The starting design was a 64-residue minibinder of three helices, modelled against the flagellar export chaperone FliS from Gammaproteobacteria.

Target sequence: MRRAIKMYNHMNAQTQLTDASPHKVIQLLMAGAIDRLIKVSAMMENGSGNYHDTLANAIDIILALNSALDMEKGGEISENLNALYDYMQLQLVQANIEKDHKKVDEVVELIKTIKDGWDQISDQV

Starting binder sequence: MSEKVRKKLEELFREAADDPMAMALASAAYMILMFAEDWSDETQEKIIEKYRKKIEKRKKEKEQ

Predicted structure:
Amino acid sequence: MRRAIKMYNHMNAQTQLTDASPHKVIQLLMAGAIDRLIKVSAMMENGSGNYHDTLANAIDIILALNSALDMEKGGEISENLNALYDYMQLQLVQANIEKDHKKVDEVVELIKTIKDGWDQISDQV
Amino acid sequence: MSEKVRKKLEELFREAADDPMAMALASAAYMILMFAEDWSDETQEKIIEKYRKKIEKRKKEKEQ
Repeated sequence: MRRAIKMYNHMNAQTQLTDASPHKVIQLLMAGAIDRLIKVSAMMENGSGNYHDTLANAIDIILALNSALDMEKGGEISENLNALYDYMQLQLVQANIEKDHKKVDEVVELIKTIKDGWDQISDQV
Repeated sequence: MSEKVRKKLEELFREAADDPMAMALASAAYMILMFAEDWSDETQEKIIEKYRKKIEKRKKEKEQ
């Protein structure tokens, strides 16, 4: 309900909540997840840096997105959305186990695909 | 959204089954429509059809 706003504020270290539309909050969460996962993929590929906190934060954002965007509780659409977000989380966990940055890149492309659609209404309230 | 539009979205998700990228496309359509509840059924159906075409294009590319 307000979980996406709480996650957004946590991500941005005290970004003010005032006047952020629900649409803008979701845009920022998607961008934040993408940015973090791109960094994780680079660190995983290079074998450098400690990406684990950054990866954990990205997974938390994905969970917040799932919670915020599941407006039709129960039913076929809700089940499909949950399955897609579960898939993303499982791929990220497996990527870390295998040190396979390509699984992280796949999740980045999934989120970008969703965000491209979400952004198409960005000129509205 | 109307029941007619919701059923078309459910069909879109069924067409996307077993393909995570197609599921992401279907999810994008759903999210647009949940934000655009005051749009006409015709406009909402055009959004669904736009994403159905993207999914169909992806399926044809995978068959190559």

The binder's first helix lay against target E76, I77, N80 and L81. Its second helix supplied most of the interface, covering a largely nonpolar surface that included target L69, L84, L110, I114 and W118, while its third reached target Q120. All structures and binding effects described here came from computation, not experiment. Each mutant was made from the template, meaning the best design so far, and compared with it. Mutations were always in the binder.

Y51H replaced a third-helix tyrosine that hydrogen-bonded to target Q120. The predicted effect was a looser hold on the target. H51 made no lasting contact, probably because histidine, although able to hydrogen-bond, has a shorter reach than tyrosine. The starting design remained the template.

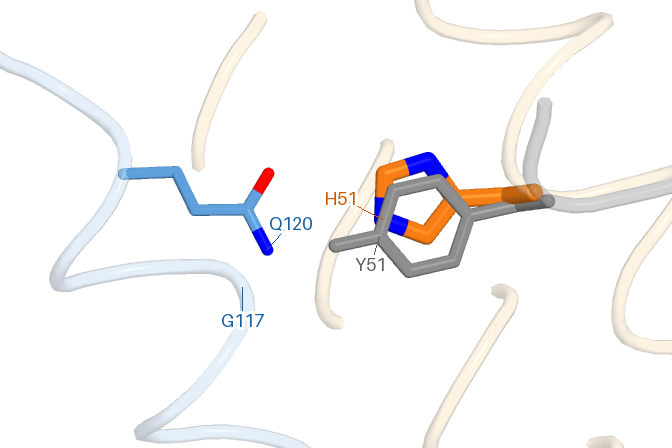
Y51H is shown near target G117 and Q120, with the old side chain gray, the new one orange and target residues blue. Throughout, dashed lines are the polar contacts of just the one model drawn; the discussion ignores those that don't recur across predictions.

The neighbouring K50 also hydrogen-bonded to target Q120, and K50Q exchanged its charged tip for an amide. Incorporating this mutation left predicted affinity about the same, and it was not kept. Q50 had no stable partner on the target, suggesting that the lysine's bond was worth little, as is common for flexible side chains.

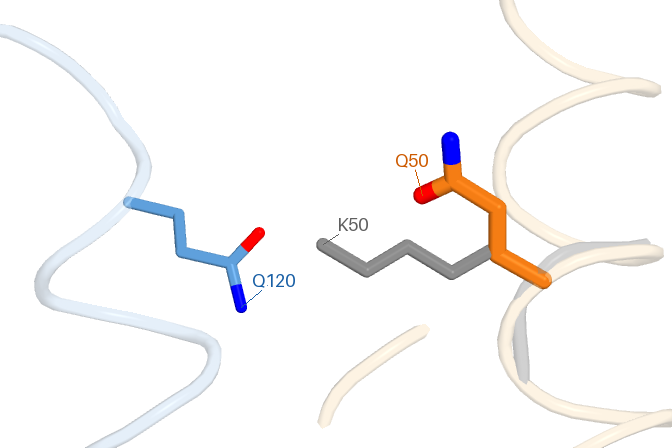
K50Q is shown with target Q120.

M23E put a carboxylate where a second-helix methionine had rested against target N80 and L84. Were it adopted, the target would be expected to be held more weakly. E23 retained only L84, and binder E10 and R14 stopped packing against target E76, as did binder W39 against target Q124. A charge beside a leucine probably gave up water without gaining a partner.

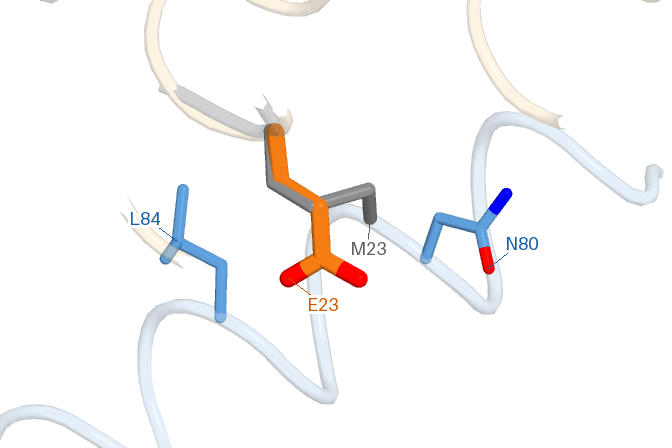
M23E is shown with target N80 and L84.

Y30D removed a ring that lay against target I77 and L81, along with a hydrogen bond to the backbone of target E72. After this mutation, the binder was predicted to bind more loosely. D30 touched only I77. Binder E10 and R14 also lost their packing with target E76, and binder M34 with target M71. Aspartate seemed too short and polar to do tyrosine's double job.

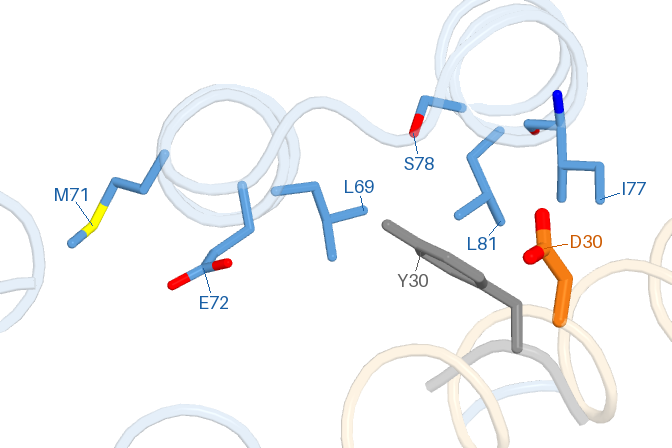
Y30D is shown with target L69, M71, E72, I77 and L81.

Y30I/M31K changed the same tyrosine together with M31, which nestled among target L69, I114 and W118. The pair was a large loss for predicted binding. The binder could not be placed reliably, so its new contacts were unknown. Burying a lysine among nonpolar groups was a plausible cause, but its cost could not be separated from that of losing the tyrosine.

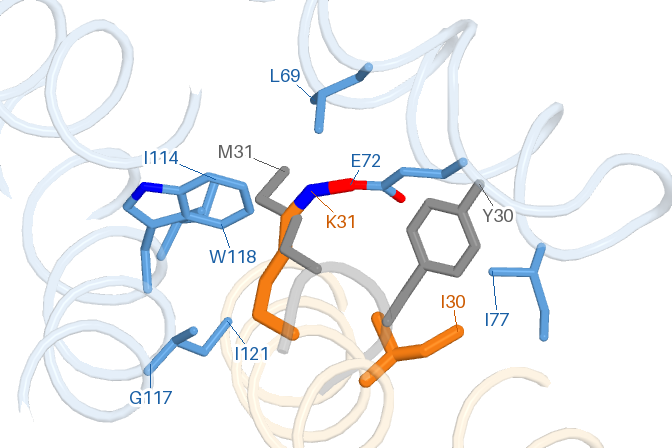
Y30I/M31K is shown with target L69, E72, I77, I114 and W118.

M21I put a branched side chain in place of a methionine touching target E109, L110 and T113. The modelled hold was neither tighter nor looser, and the template stayed. I21 kept E109 and L110 but not T113, so that particular contact appeared dispensable.

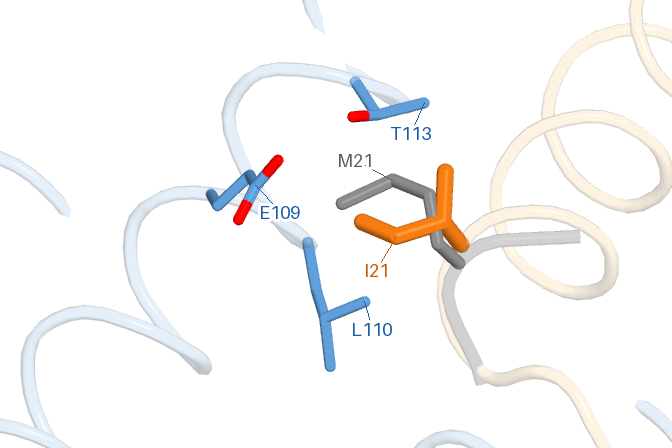
M21I is shown with target E109, L110 and T113.

P20L altered the proline near the start of the second helix, which sat against target Y87 and L110. Incorporating it sharply reduced predicted affinity and left no trustworthy model of the complex. Proline is compact and suits the first turn of a helix, so leucine may have crowded the target or disturbed the way the helix began.

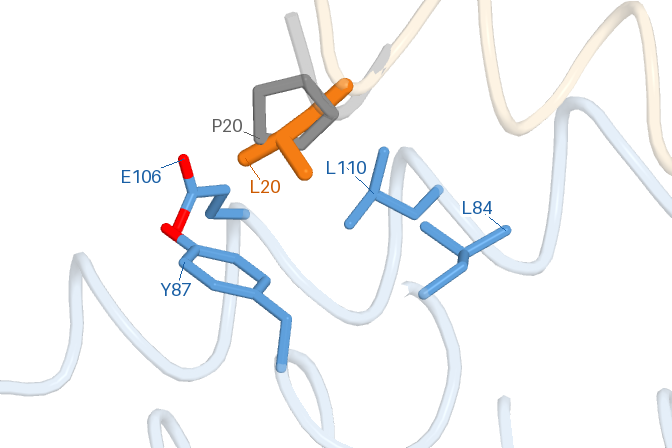
P20L is shown with target L84, Y87, E106 and L110.

I32V trimmed a carbon from the isoleucine lying over target G117. With this mutation adopted, the target was predicted to be held more weakly. V32 still touched G117, so the contacts did not explain the decline.

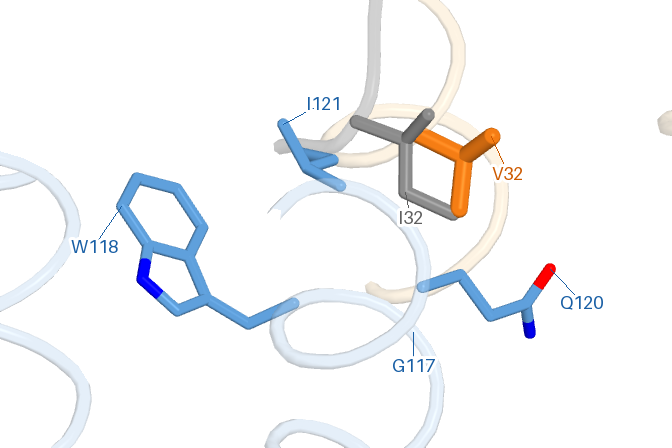
I32V is shown with target G117, W118, Q120 and I121.

E10Q/A28W neutralized a glutamate that leaned on target I77 and the like-charged E76, and enlarged an alanine that grazed target T113, I114 and G117. After these mutations, the binder was expected to bind far more loosely. No dependable binding arrangement emerged. Removing a charge repulsion would ordinarily help, so suspicion fell on tryptophan's bulk between closely spaced helices, although neither mutation was tested alone.

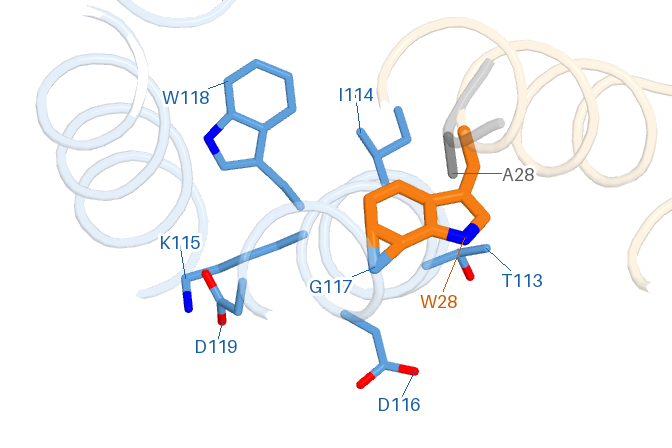
A28W is shown with target T113, I114, G117 and W118.

R6Y/A24W introduced aromatic rings at R6, which only brushed target E72 and I77, and at A24, which fitted against target L110, T113 and I114. This was a large loss for computed binding, and the binder's position became uncertain. Where a methyl group already met the target, tryptophan probably had no room, though R6Y may have contributed.

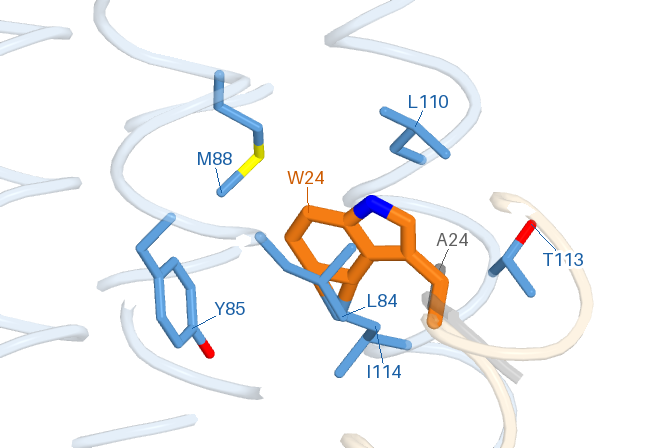
A24W is shown with target L84, M88, L110, T113 and I114.

L25M/F35Y changed a leucine resting on target T113 and a phenylalanine resting on target I121. The predicted hold was essentially unchanged, so the starting design was still the template. M25 only skimmed T113, whereas Y35 reached target H23 and W118 as well as I121. A loss and a gain may have cancelled, or neither may have mattered much.

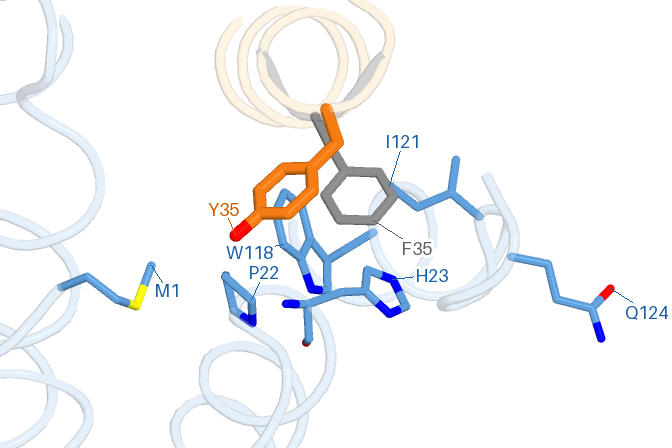
F35Y is shown with target H23, W118 and I121.

I32N returned to the isoleucine over target G117, this time with a polar amide. Incorporating it did not appreciably alter predicted affinity, and it was not carried forward. N32 lightly touched target G117, Q120 and I121. Binder M34 gained packing with target W118, while binder R14 and A24 lost theirs with target E76 and I114, respectively. Since asparagine was tolerated where valine was not, no simple rule of size or hydrophobicity described this position.

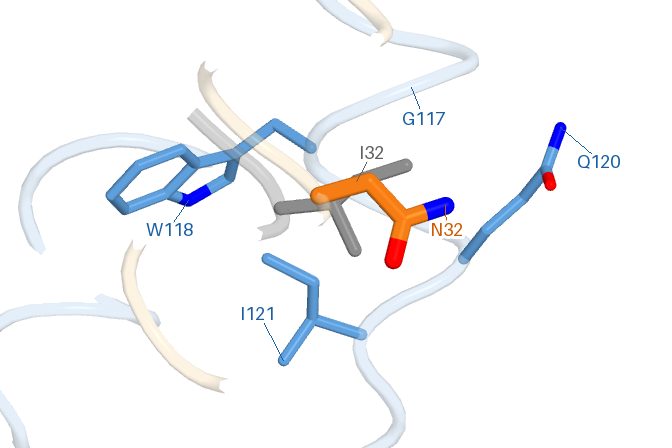
I32N is shown with target G117, W118, Q120 and I121.

M31L placed a branched nonpolar side chain where methionine met target L69, I114 and W118. With leucine there, the target was predicted to be held more tightly, and this mutant became the template. L31 kept L69 and W118 but gave up I114, and binder R14 no longer packed against target E76. Added contact therefore did not explain the gain. Leucine may have fitted the site better, or had less flexibility to lose on binding.

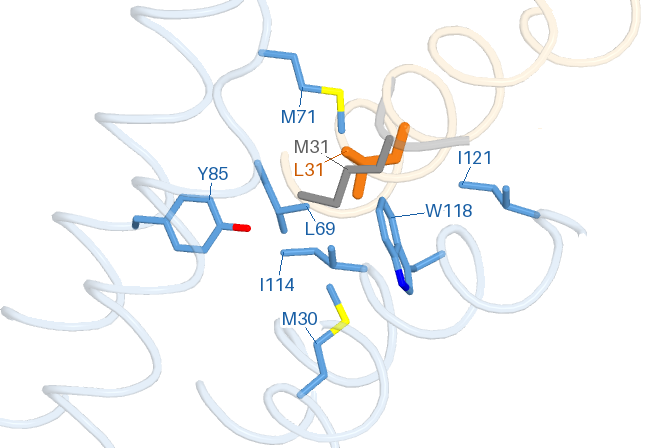
M31L is shown with target L69, M71, I114 and W118.

A36E/W39Y changed the loop after the second helix, where neither residue had a persistent target contact in the new template. After these mutations, the binder was predicted to bind more tightly, and both joined M31L in the template. E36 hydrogen-bonded to target S122, including its backbone, while Y39 remained without a partner. Binder Y30 gained hydrogen bonds to the backbone of target L69 and M71, and binder F35 now met target L69. The glutamate plausibly anchored the loop, but the credit could not be divided between the mutations.

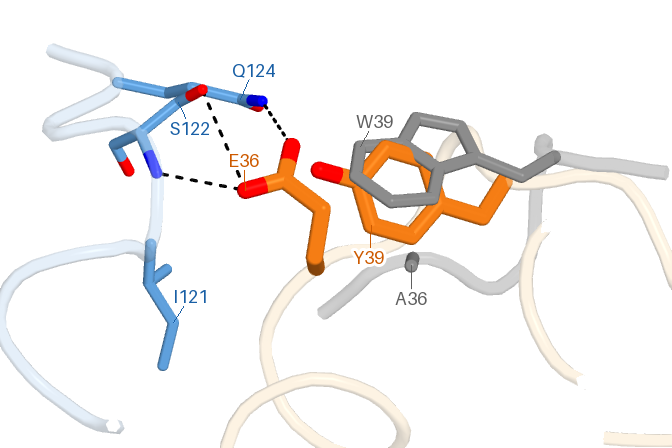
A36E/W39Y is shown with target I121, S122 and Q124.

A28V/D38Y enlarged the alanine that grazed target T113, I114 and G117, and replaced a loop aspartate with no regular target contact. The pair was a large loss for predicted binding and was dropped. V28 pressed against I114 and G117, while Y38 found no partner. Binder I32 gained target I121, but binder A24 lost target L110 and binder Y30 lost its new backbone bonds. Valine may have wedged the helices apart, although an effect of D38Y could not be excluded.

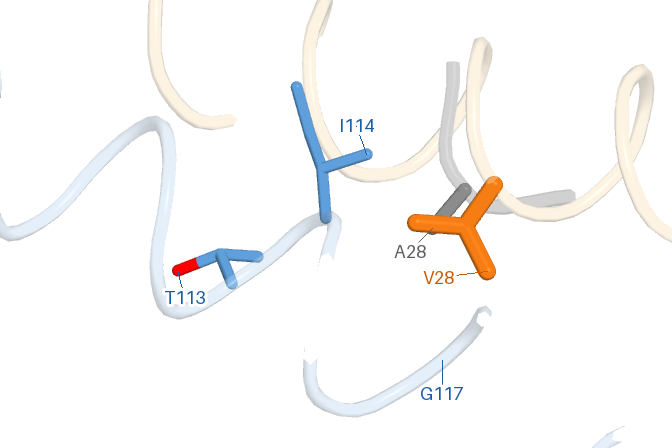
A28V is shown with target T113, I114 and G117.

L9I/D38S combined another substitution of that aspartate with a reshaping of the first-helix leucine lying against target I77. The modelled hold was about as tight as before, and the template stood. Neither I9 nor S38 engaged the target consistently, and binder F13 also lost touch with I77. This part of the first helix's packing apparently had some slack.

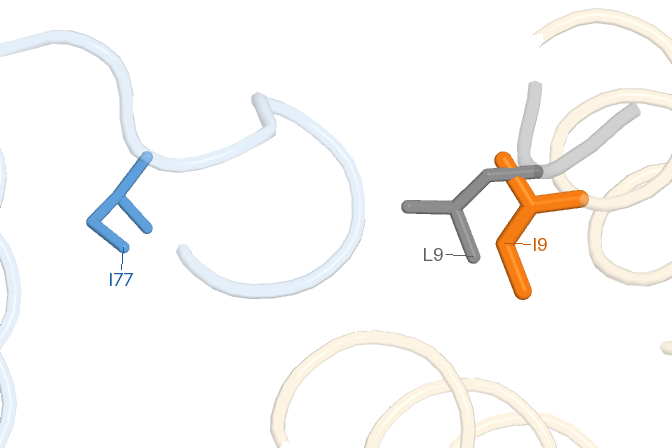
L9I is shown with target I77.

A28G removed the methyl group that had lightly met target T113, I114 and G117. Incorporating it left expected affinity much the same, and it was not retained. G28 still just reached I114 and G117. Together with the valine and tryptophan mutants, this suggested that position 28 mainly needed to stay small, letting the helix approach a target glycine closely.

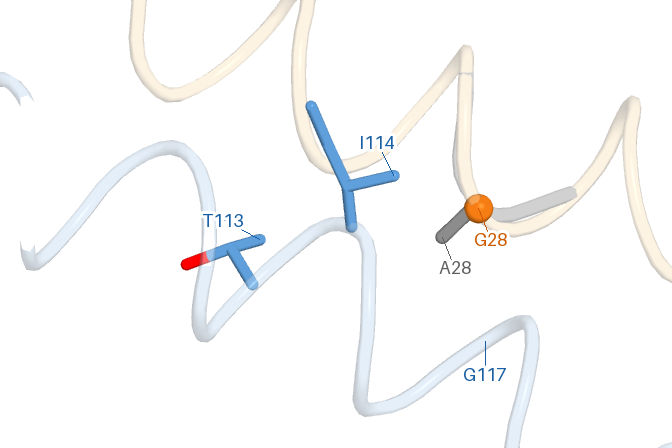
A28G is shown with target T113, I114 and G117.

The best design overall was M31L/A36E/W39Y, which had a confidently modelled interface and was predicted to bind far better than the starting design.

Final binder sequence: MSEKVRKKLEELFREAADDPMAMALASAAYLILMFEEDYSDETQEKIIEKYRKKIEKRKKEKEQ

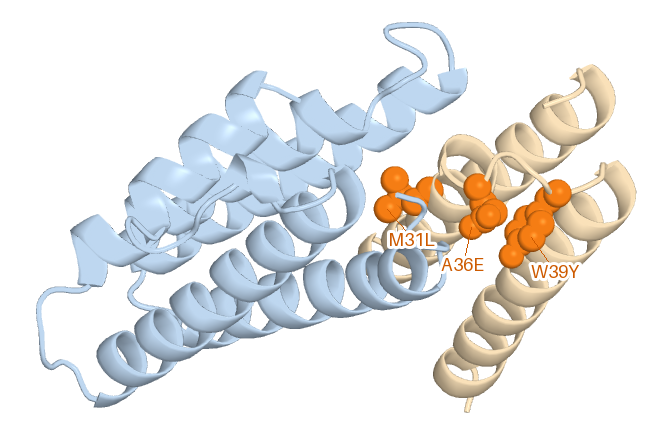
The final complex is shown with the target pale blue, the binder pale orange and the M31L/A36E/W39Y side chains as orange spheres.

Against FliS, the predictions favored a closely fitting, mostly nonpolar second helix. That meant proline at binder position 20, small residues at 24 and 28 facing the target helix from L110 to G117, and methionine rather than glutamate at 23. They favored leucine at 31 against target L69 and W118, and tyrosine at 30 to cover target I77 and L81 while bonding to the nearby loop backbone. At the edge, they favored polar groups with enough reach: tyrosine at 51 for target Q120 and, tested only alongside W39Y, glutamate at 36 for target S122. Binder positions 9, 21, 25, 35 and 50 tolerated the modest changes tried. The changes to avoid were acidic residues at 23 or 30, leucine at 20, valine at 32 and histidine at 51, and, on the less direct evidence of paired mutations, lysine at 31 and extra bulk at 24 or 28.